# Substitutions in a nanobody against a Halobacillus acetyltransferase

The target is a GNAT family acetyltransferase from Halobacillus.

Target sequence: MIREAVIDDANNLAELMKTLGYPATENEMRRRLEVILPHNDFKTFVYDSTEGVIGMIGMSFSYAYHTDSPHVRVIAFVVDRKHQGEGVGRLLMKEAEQWSEVKGDKTIQLNSGNRKEREVTHKIYEGFGFVGKATGFYKKL

Starting nanobody, numbered sequentially along the chain: QVQLQESGGGLVQAGGSLRLSCAVSGITGRIYNAYWYRQAPGKQRELVAIIYSSDSTVYADSAKGRFTISRDNTKNTVYLQMDNLKPEDTAVYYCNALVRLEFYWGQGTQVTVSS

The predicted pose of the binder on its target:
């Protein structure tokens, strides 16, 4: 079922990150979760099934300079490949929307790469009601 | 068939208290995540409180410090304790819960706070 993530999910979440294209060890994921999970400006949900944790959604909350409404950004959203198409993603997204709503948010954002291999993923986000609007710029320091 | 039934609404003076109940029937097991929404006349529906399966809670700014969401899994019931009520809290209050793969809604209970 959908629940908040806990630190002992680190191994399962590291495996899910491989599906997202970001392989990580359990220890690396645990270190990240030790910062993320206790922080009130982050929220992480997992889909905990009889087969284990098969999906996750992670978000950050922030204030804005240009409006009184805060915003939430989805920073990780992945369903195990074997369980895609079973409604897991829809339920995870609904939980994220409810958390965003209670925090006063009027919009949910995410970034997705412009690469051609992401076209199917962009269609999935459009199915959730997202609209592509902006280009991301990155600078190494 | 999963059914959610709210109760405990009514008329109350400003500064008073009410406890709303949401009885969940037609389920096997327990209530996991539950939510209280409200809708005032002419306004958009808003989410005021969440309780997660861990028993952790999140509140809208308008509800913090005055409202408390809780759950009793032995009775399959979700509660909203509302203290220090204000006229601005006048609304229909709705219970919402995730059961299996679907979200279910109650019919709502009216809360009216008079000056």
């Amino acid at each position: 079922m959908i629940r908040e993530a806990v630190i002992d999910d680190a191994n399962n979440l590291a495996e899910l990150m491989k599906t997202l294209g970001y392989p990580a060890t359990e220890n690396e994921m645990r270190r990240r979760l030790e910062v993320i999970l206790p922080h009130n400006d982050f929220k992480t949900f997992v889909y905990d099934s009889t087969e284990g944790v098969i999906g996750m959604i992670g978000m950050s909350f922030s204030y804005a300079y240009h409006t009184d409404s805060p915003h939430v950004r989805v920073i990780a959203f992945v369903v195990d490949r074997k369980h895609q198409g079973e409604g897991v993603g829809r339920l995870l997204m609904k939980e994220a929307e409810q958390w965003s709503e209670v925090k006063g948010d009027k919009t949910i954002q995410l970034n997705s790469g412009n690469r051609k291999e992401r076209e199917v993923t962009h269609k999935i986000y459009e199915g959730f009601g997202f609209v592509g609007k902006a280009t991301g710029f990155y600078k190494k320091l | 068939q999963v059914q959610l039934q709210e109760s405990g609404g009514g008329l109350v003076q400003a500064g008073g208290s009410l406890r709303l109940s949401c009885a969940v029937s037609g389920i096997t097991g327990r209530i996991y995540n539950a939510y209280w929404y409200r809708q005032a006349p002419g306004k958009q529906r808003e989410l005021v409180a969440i309780i997660y399966s861990s028993d952790s809670t999140v509140y809208a700014d308008s509800a913090k410090g005055r409202f408390t969401i809780s759950r009793d899994n032995t009775k399959n019931t979700v509660y909203l304790q509302m203290d220090n009520l204000k006229p601005e809290d006048t609304a229909v209050y709705y219970c919402n819960a995730l059961v299996r793969l679907e979200f279910y809604w109650g019919q709502g209970t009216q809360v009216t706070v008079s000056s």

All structures and changes in binding described here are computed, not measured.

## Tyr52 to Phe, Tyr59 to His, Leu101 to Tyr

Compared with the parent sequence, Tyr52 to Phe, Tyr59 to His and Leu101 to Tyr produce much looser predicted binding. In the parent, CDR2's Tyr52 rests against target Glu4 and Phe45, Tyr59 grazes target Val102, and CDR3's Leu101 lies against target Tyr47 and Leu91. The mutant has no reliable placement, so the lost hydroxyl at 52 and added bulk at 101 are only possible causes.

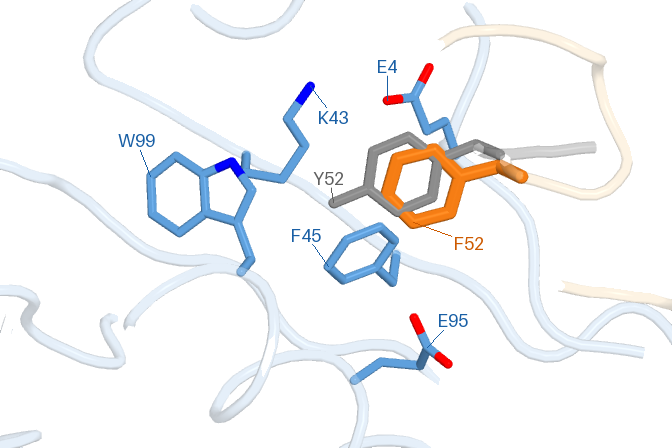
Tyr52 to Phe near target Glu4 and Phe45, with the old side chain gray, the new one orange and target residues blue. Here and below, any dashes link polar atoms that lie close in one sampled model; only those that persist from model to model count as bonds in the text.

## Tyr35 to Arg, Ser53 to Met, Leu98 to Ile

Combining Tyr35 to Arg, Ser53 to Met and Leu98 to Ile is likely a major setback. Tyr35 in CDR1 hydrogen-bonds to target Glu95 and Gln98, Ser53 brushes target Arg3, and Leu98 in CDR3 covers target Met1 and Ile2. No dependable complex emerges. Flexible arginine may replace the rigid phenol poorly, though its effect is not isolated.

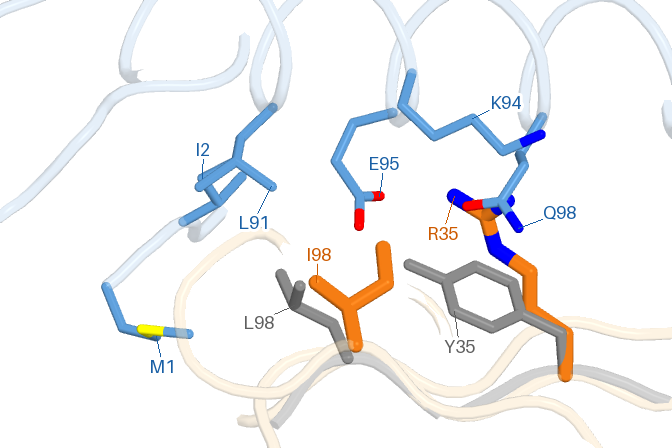
Tyr35 to Arg and Leu98 to Ile, overlaid on the parent's pose near target Ile2, Glu95 and Gln98.

## Tyr32 to Arg, Tyr52 to Phe, Leu98 to Phe

Within the binding loops, Tyr32 to Arg, Tyr52 to Phe and Leu98 to Phe strongly disfavor predicted binding. The parent's Tyr32, in CDR1, and Leu98 both touch target Met1, where added charge or bulk might fit badly. Phe52 also recurs, but the mutant's uncertain position leaves the cause open.

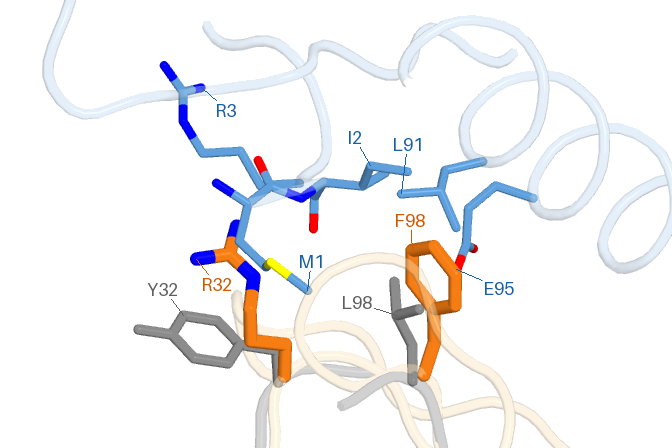
Leu98 to Phe and Tyr32 to Arg, overlaid on the parent's pose near target Met1 and Ile2.

## Asn33 to Ser

For the Asn33 to Ser mutant, the predicted verdict is a severely impaired binder. Asn33 in CDR1 hydrogen-bonds to target Glu95 and the backbone of target Ile2, while the mutant cannot be placed reliably. Serine is also polar but shorter, so reach probably matters here.

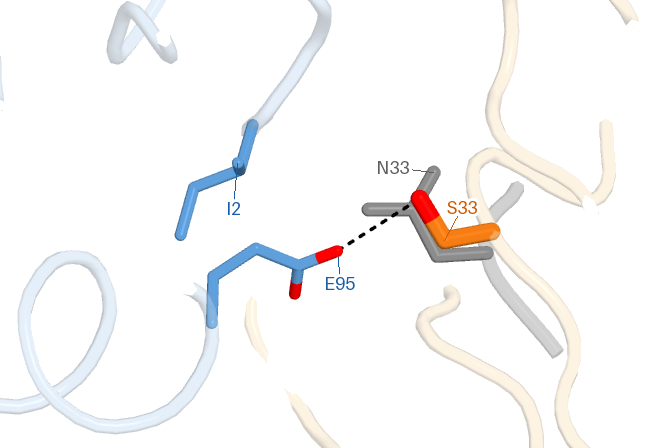
Asn33 to Ser beside target Ile2 and Glu95.

## Tyr52 to Trp, Ser53 to Thr, Ser56 to Ala

Tyr52 to Trp, Ser53 to Thr and Ser56 to Ala, all in CDR2, give far weaker modelled binding than the parent sequence. Alanine cannot keep Ser56's hydrogen bond to target Glu4, and tryptophan may crowd target Phe45. Without a trustworthy complex, both explanations remain tentative.

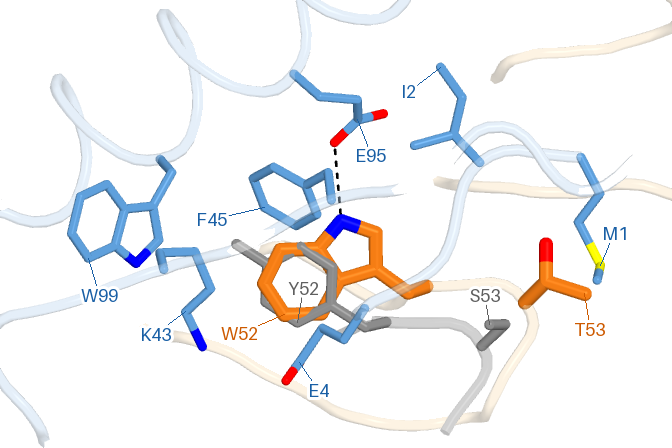
Tyr52 to Trp and Ser53 to Thr near target Glu4, Lys43 and Phe45.

## Leu101 to Asp

Leu101 to Asp is likely an improvement. Aspartate retains leucine's contact with target Tyr47 and Leu91 and adds a hydrogen bond to that tyrosine, whose hydroxyl is a natural partner for a carboxylate. This apparently outweighs losing the bonds from the binder's backbone at 101 to target Arg90 and from Asn33 to target Ile2. The mutant becomes the parent sequence.

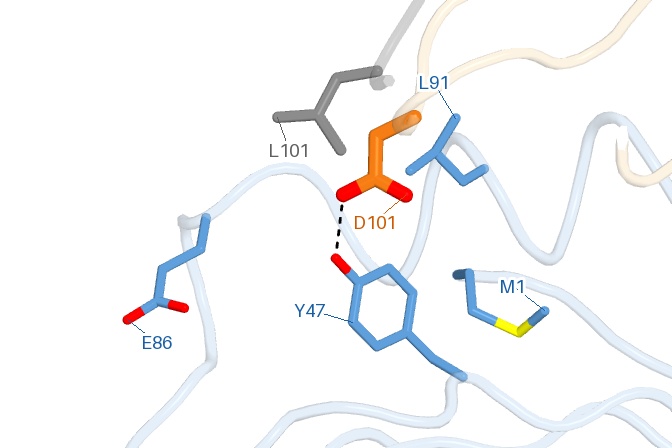
Leu101 to Asp beside target Met1, Tyr47 and Leu91.

## Ser53 to Leu, Leu98 to Gln, Phe103 to Trp

Together, Ser53 to Leu, Leu98 to Gln and Phe103 to Trp favor computed binding. Leu53 settles against target Arg3, which serine only skimmed, and the binder's Gln98 keeps leucine's contact with target Ile2. In CDR3, Phe103 lay against target Lys94 and Glu95. Trp103 lies against Lys94 and Leu91 and hydrogen-bonds to target Gln98, which phenylalanine has no donor to do.

Elsewhere, Asn33 regains its bond to target Ile2, Tyr35 leans on target Glu95, and Asp101 bonds to the backbone of target Met1. No substitution can be credited alone, and all three carry forward.

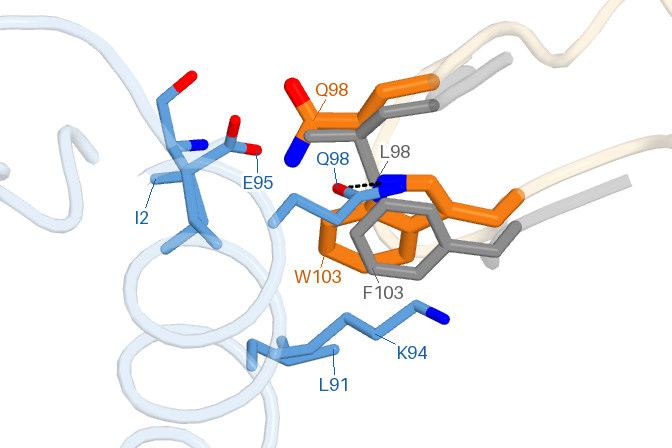
Phe103 to Trp and Leu98 to Gln near target Ile2, Leu91, Lys94 and Gln98.

## Tyr32 to Arg, Ser54 to Arg, Asp101 to Ser

With Tyr32 to Arg, Ser54 to Arg and Asp101 to Ser, the prediction is a greatly impaired binder, without a dependable pose. Ser54 in CDR2 hydrogen-bonds to target Glu4, and arginine may be too long there despite its complementary charge. Ser101 may also fall short of target Tyr47 and Met1.

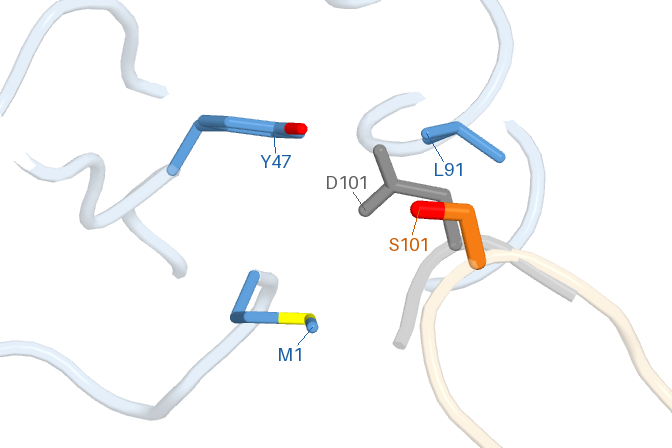
Asp101 to Ser near target Met1, Tyr47 and Leu91.

## Tyr35 to Arg, Ser56 to Lys, Asp101 to Asn

Relative to the parent sequence, Tyr35 to Arg, Ser56 to Lys and Asp101 to Asn loosen predicted binding sharply. They alter the hydrogen-bonding partners of target Glu95 and Gln98, Glu4, and Tyr47 and Met1, respectively. The mutant's placement is unresolved, so this does not show that position 101 needs its charge.

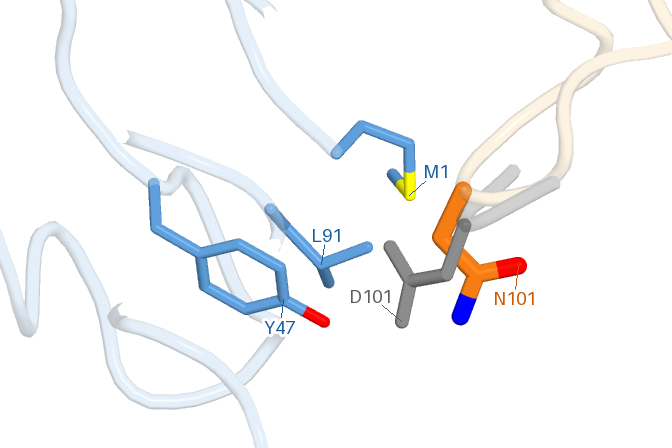
Asp101 to Asn, overlaid on the parent's pose near target Met1, Tyr47 and Leu91.

## Tyr32 to Asp, Asn33 to Tyr, Trp103 to Tyr

The set of Tyr32 to Asp, Asn33 to Tyr and Trp103 to Tyr is likely a large setback. It changes the residues touching target Met1, Ile2 and Lys94, and yields no convincing complex. Given the serine result, losing Asn33 is a plausible contributor.

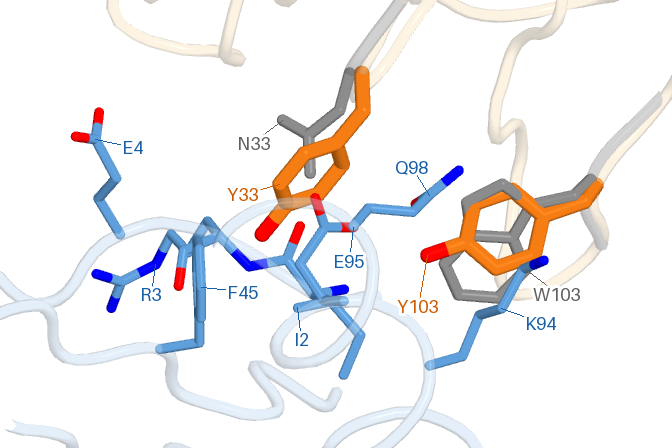
Trp103 to Tyr and Asn33 to Tyr, overlaid on the parent's pose near target Ile2, Glu95 and Gln98.

## Tyr32 to Asn, Leu53 to Asn, Trp103 to Tyr

Tyr32 to Asn, Leu53 to Asn and Trp103 to Tyr have a roughly neutral influence on predicted binding. Asn32 still touches target Met1 and adds a hydrogen bond to the target's Ile2 backbone, while Asn33 loses its own. Asn53 leaves target Arg3, and Asp101 loses its bond to target Met1. Tyr103 stays against target Lys94 but gives up Leu91, and bonds to Glu95 instead of Gln98. Gains and losses seem to cancel, and the parent sequence stays.

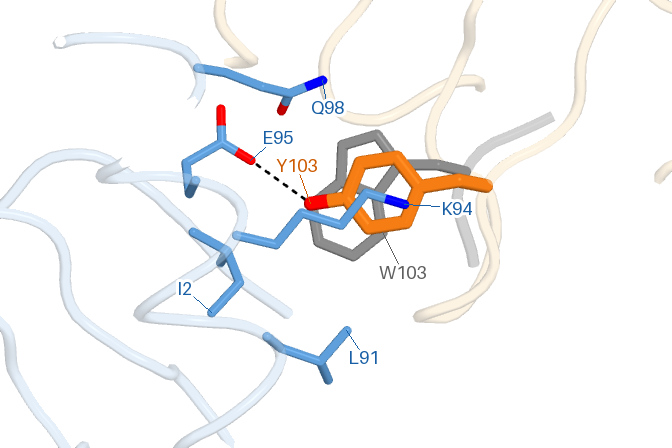
Trp103 to Tyr near target Lys94, Glu95 and Gln98.

## Tyr32 to Asn, Asp55 to Gly, Tyr59 to Leu

For Tyr32 to Asn, Asp55 to Gly and Tyr59 to Leu, the computed verdict is an improved binder. Asn32 again keeps target Met1 and takes over Asn33's bond to the Ile2 backbone. In CDR2, position 55 has no lasting target contact before or after, and position 59 still only grazes target Val102. Tyr35 no longer leans on target Glu95, nor Leu53 on target Arg3. These contacts do not clearly explain the gain. All three substitutions enter the parent sequence.

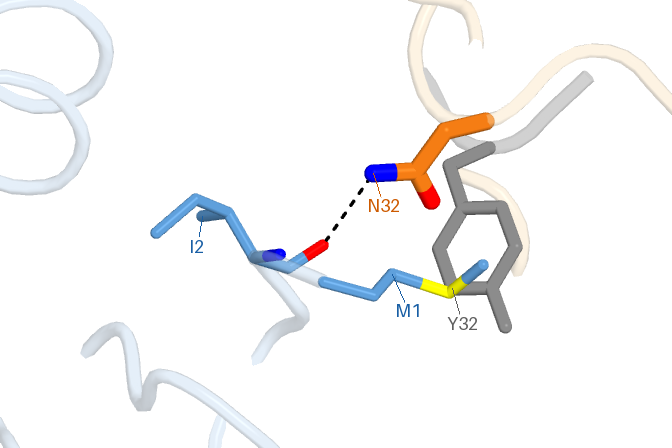
Tyr32 to Asn beside target Met1 and Ile2.

## Ser54 to Phe, Ser56 to Tyr, Val58 to Ile

Ser54 to Phe, Ser56 to Tyr and Val58 to Ile produce far looser modelled binding than the parent sequence. Ser54 bonds to target Glu4, Ser56 now only skims it, and Val58 meets target Val102. The mutant cannot be positioned with confidence. Phenylalanine cannot make the hydrogen bond, and three larger side chains may crowd CDR2.

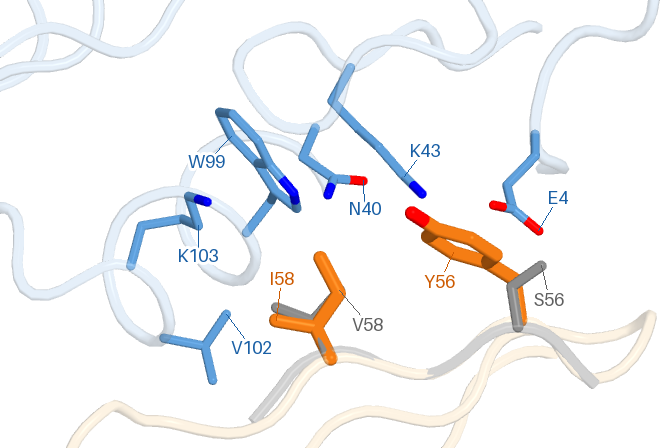
Val58 to Ile and Ser56 to Tyr, overlaid on the parent's pose near target Glu4, Trp99 and Val102.

## Tyr52 to Arg

Tyr52 to Arg is likely a severe setback. Tyrosine lies against target Glu4, Lys43 and Phe45, whereas the mutant finds no reliable pose. Arginine may be repelled by the lysine. Since mutants carrying Phe or Trp here also fared badly, albeit with other substitutions, the site may prefer tyrosine's particular shape and hydroxyl.

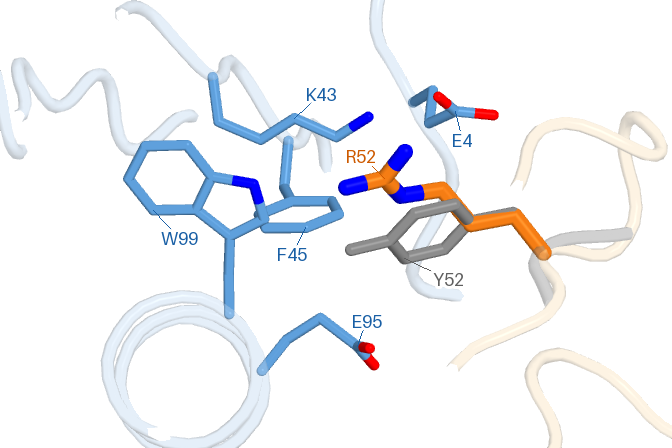
Tyr52 to Arg, overlaid on the parent's pose near target Glu4, Lys43 and Phe45.

## Gly29 to Ser, Gln98 to Leu, Trp103 to Arg

In the binder, Gly29 to Ser, Gln98 to Leu and Trp103 to Arg leave predicted binding about unchanged. Position 29 in CDR1 makes no steady contact either way. Leu98 touches target Ile2, giving up the bond that glutamine now makes to target Glu95. Arg103 loses target Leu91, keeps Lys94 and the bond to target Gln98, and adds a salt bridge with Glu95. Asn32 loses contact with target Met1. The exchanges appear to balance, and the parent sequence is retained.

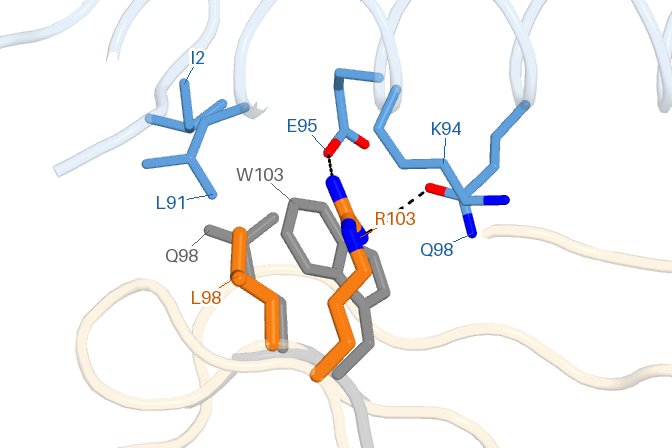
Trp103 to Arg and Gln98 to Leu near target Ile2, Lys94, Glu95 and Gln98.

## The resulting design

The best design carries Asn32, Leu53, Gly55, Leu59, Gln98, Asp101 and Trp103. It is predicted to bind far better than the starting nanobody, with a confidently modelled interface.

Final sequence: QVQLQESGGGLVQAGGSLRLSCAVSGITGRINNAYWYRQAPGKQRELVAIIYLSGSTVLADSAKGRFTISRDNTKNTVYLQMDNLKPEDTAVYYCNAQVRDEWYWGQGTQVTVSS

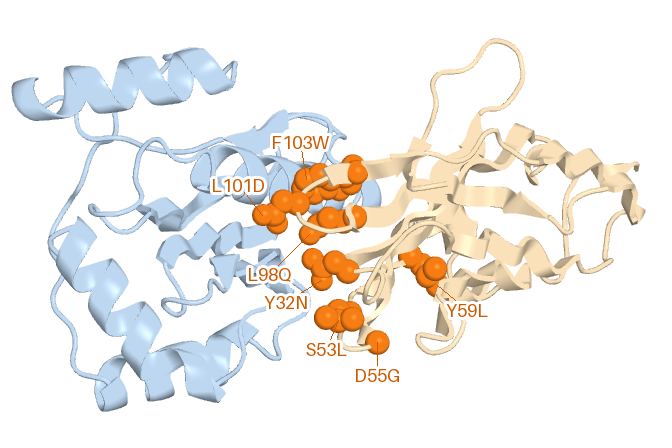
The final complex, with the target pale blue, the binder pale orange and side chains that differ from the start as orange spheres.

## What the predictions favor

At the target's helical face, the predictions favor hydrogen-bonding partners for Glu95 and Gln98, supplied by binder Asn33, Tyr35, Tyr37, Asn96 and Gln98. Nonpolar binder Leu47, Ile50 and Val58 cover target Val102. Binder position 103 suits a large side chain that lies along target Lys94 and donates a hydrogen bond: tryptophan is retained, while tyrosine and arginine appear in roughly equivalent mutants.

Along the target's strands, the favored binder residues are Tyr52 against Glu4, Lys43 and Phe45, a small hydroxyl at 54 for Glu4, and Asp101 for Tyr47, the only gain traced to a single substitution. An amide at 32 can reach the target's Ile2 backbone.

The clearest substitutions to avoid are Asn33 to Ser and Tyr52 to Arg, each highly unfavorable alone in the predictions. Arginine at binder positions 32 or 35 and bulky residues at 54 or 56 also warrant caution, although they appear only in combinations.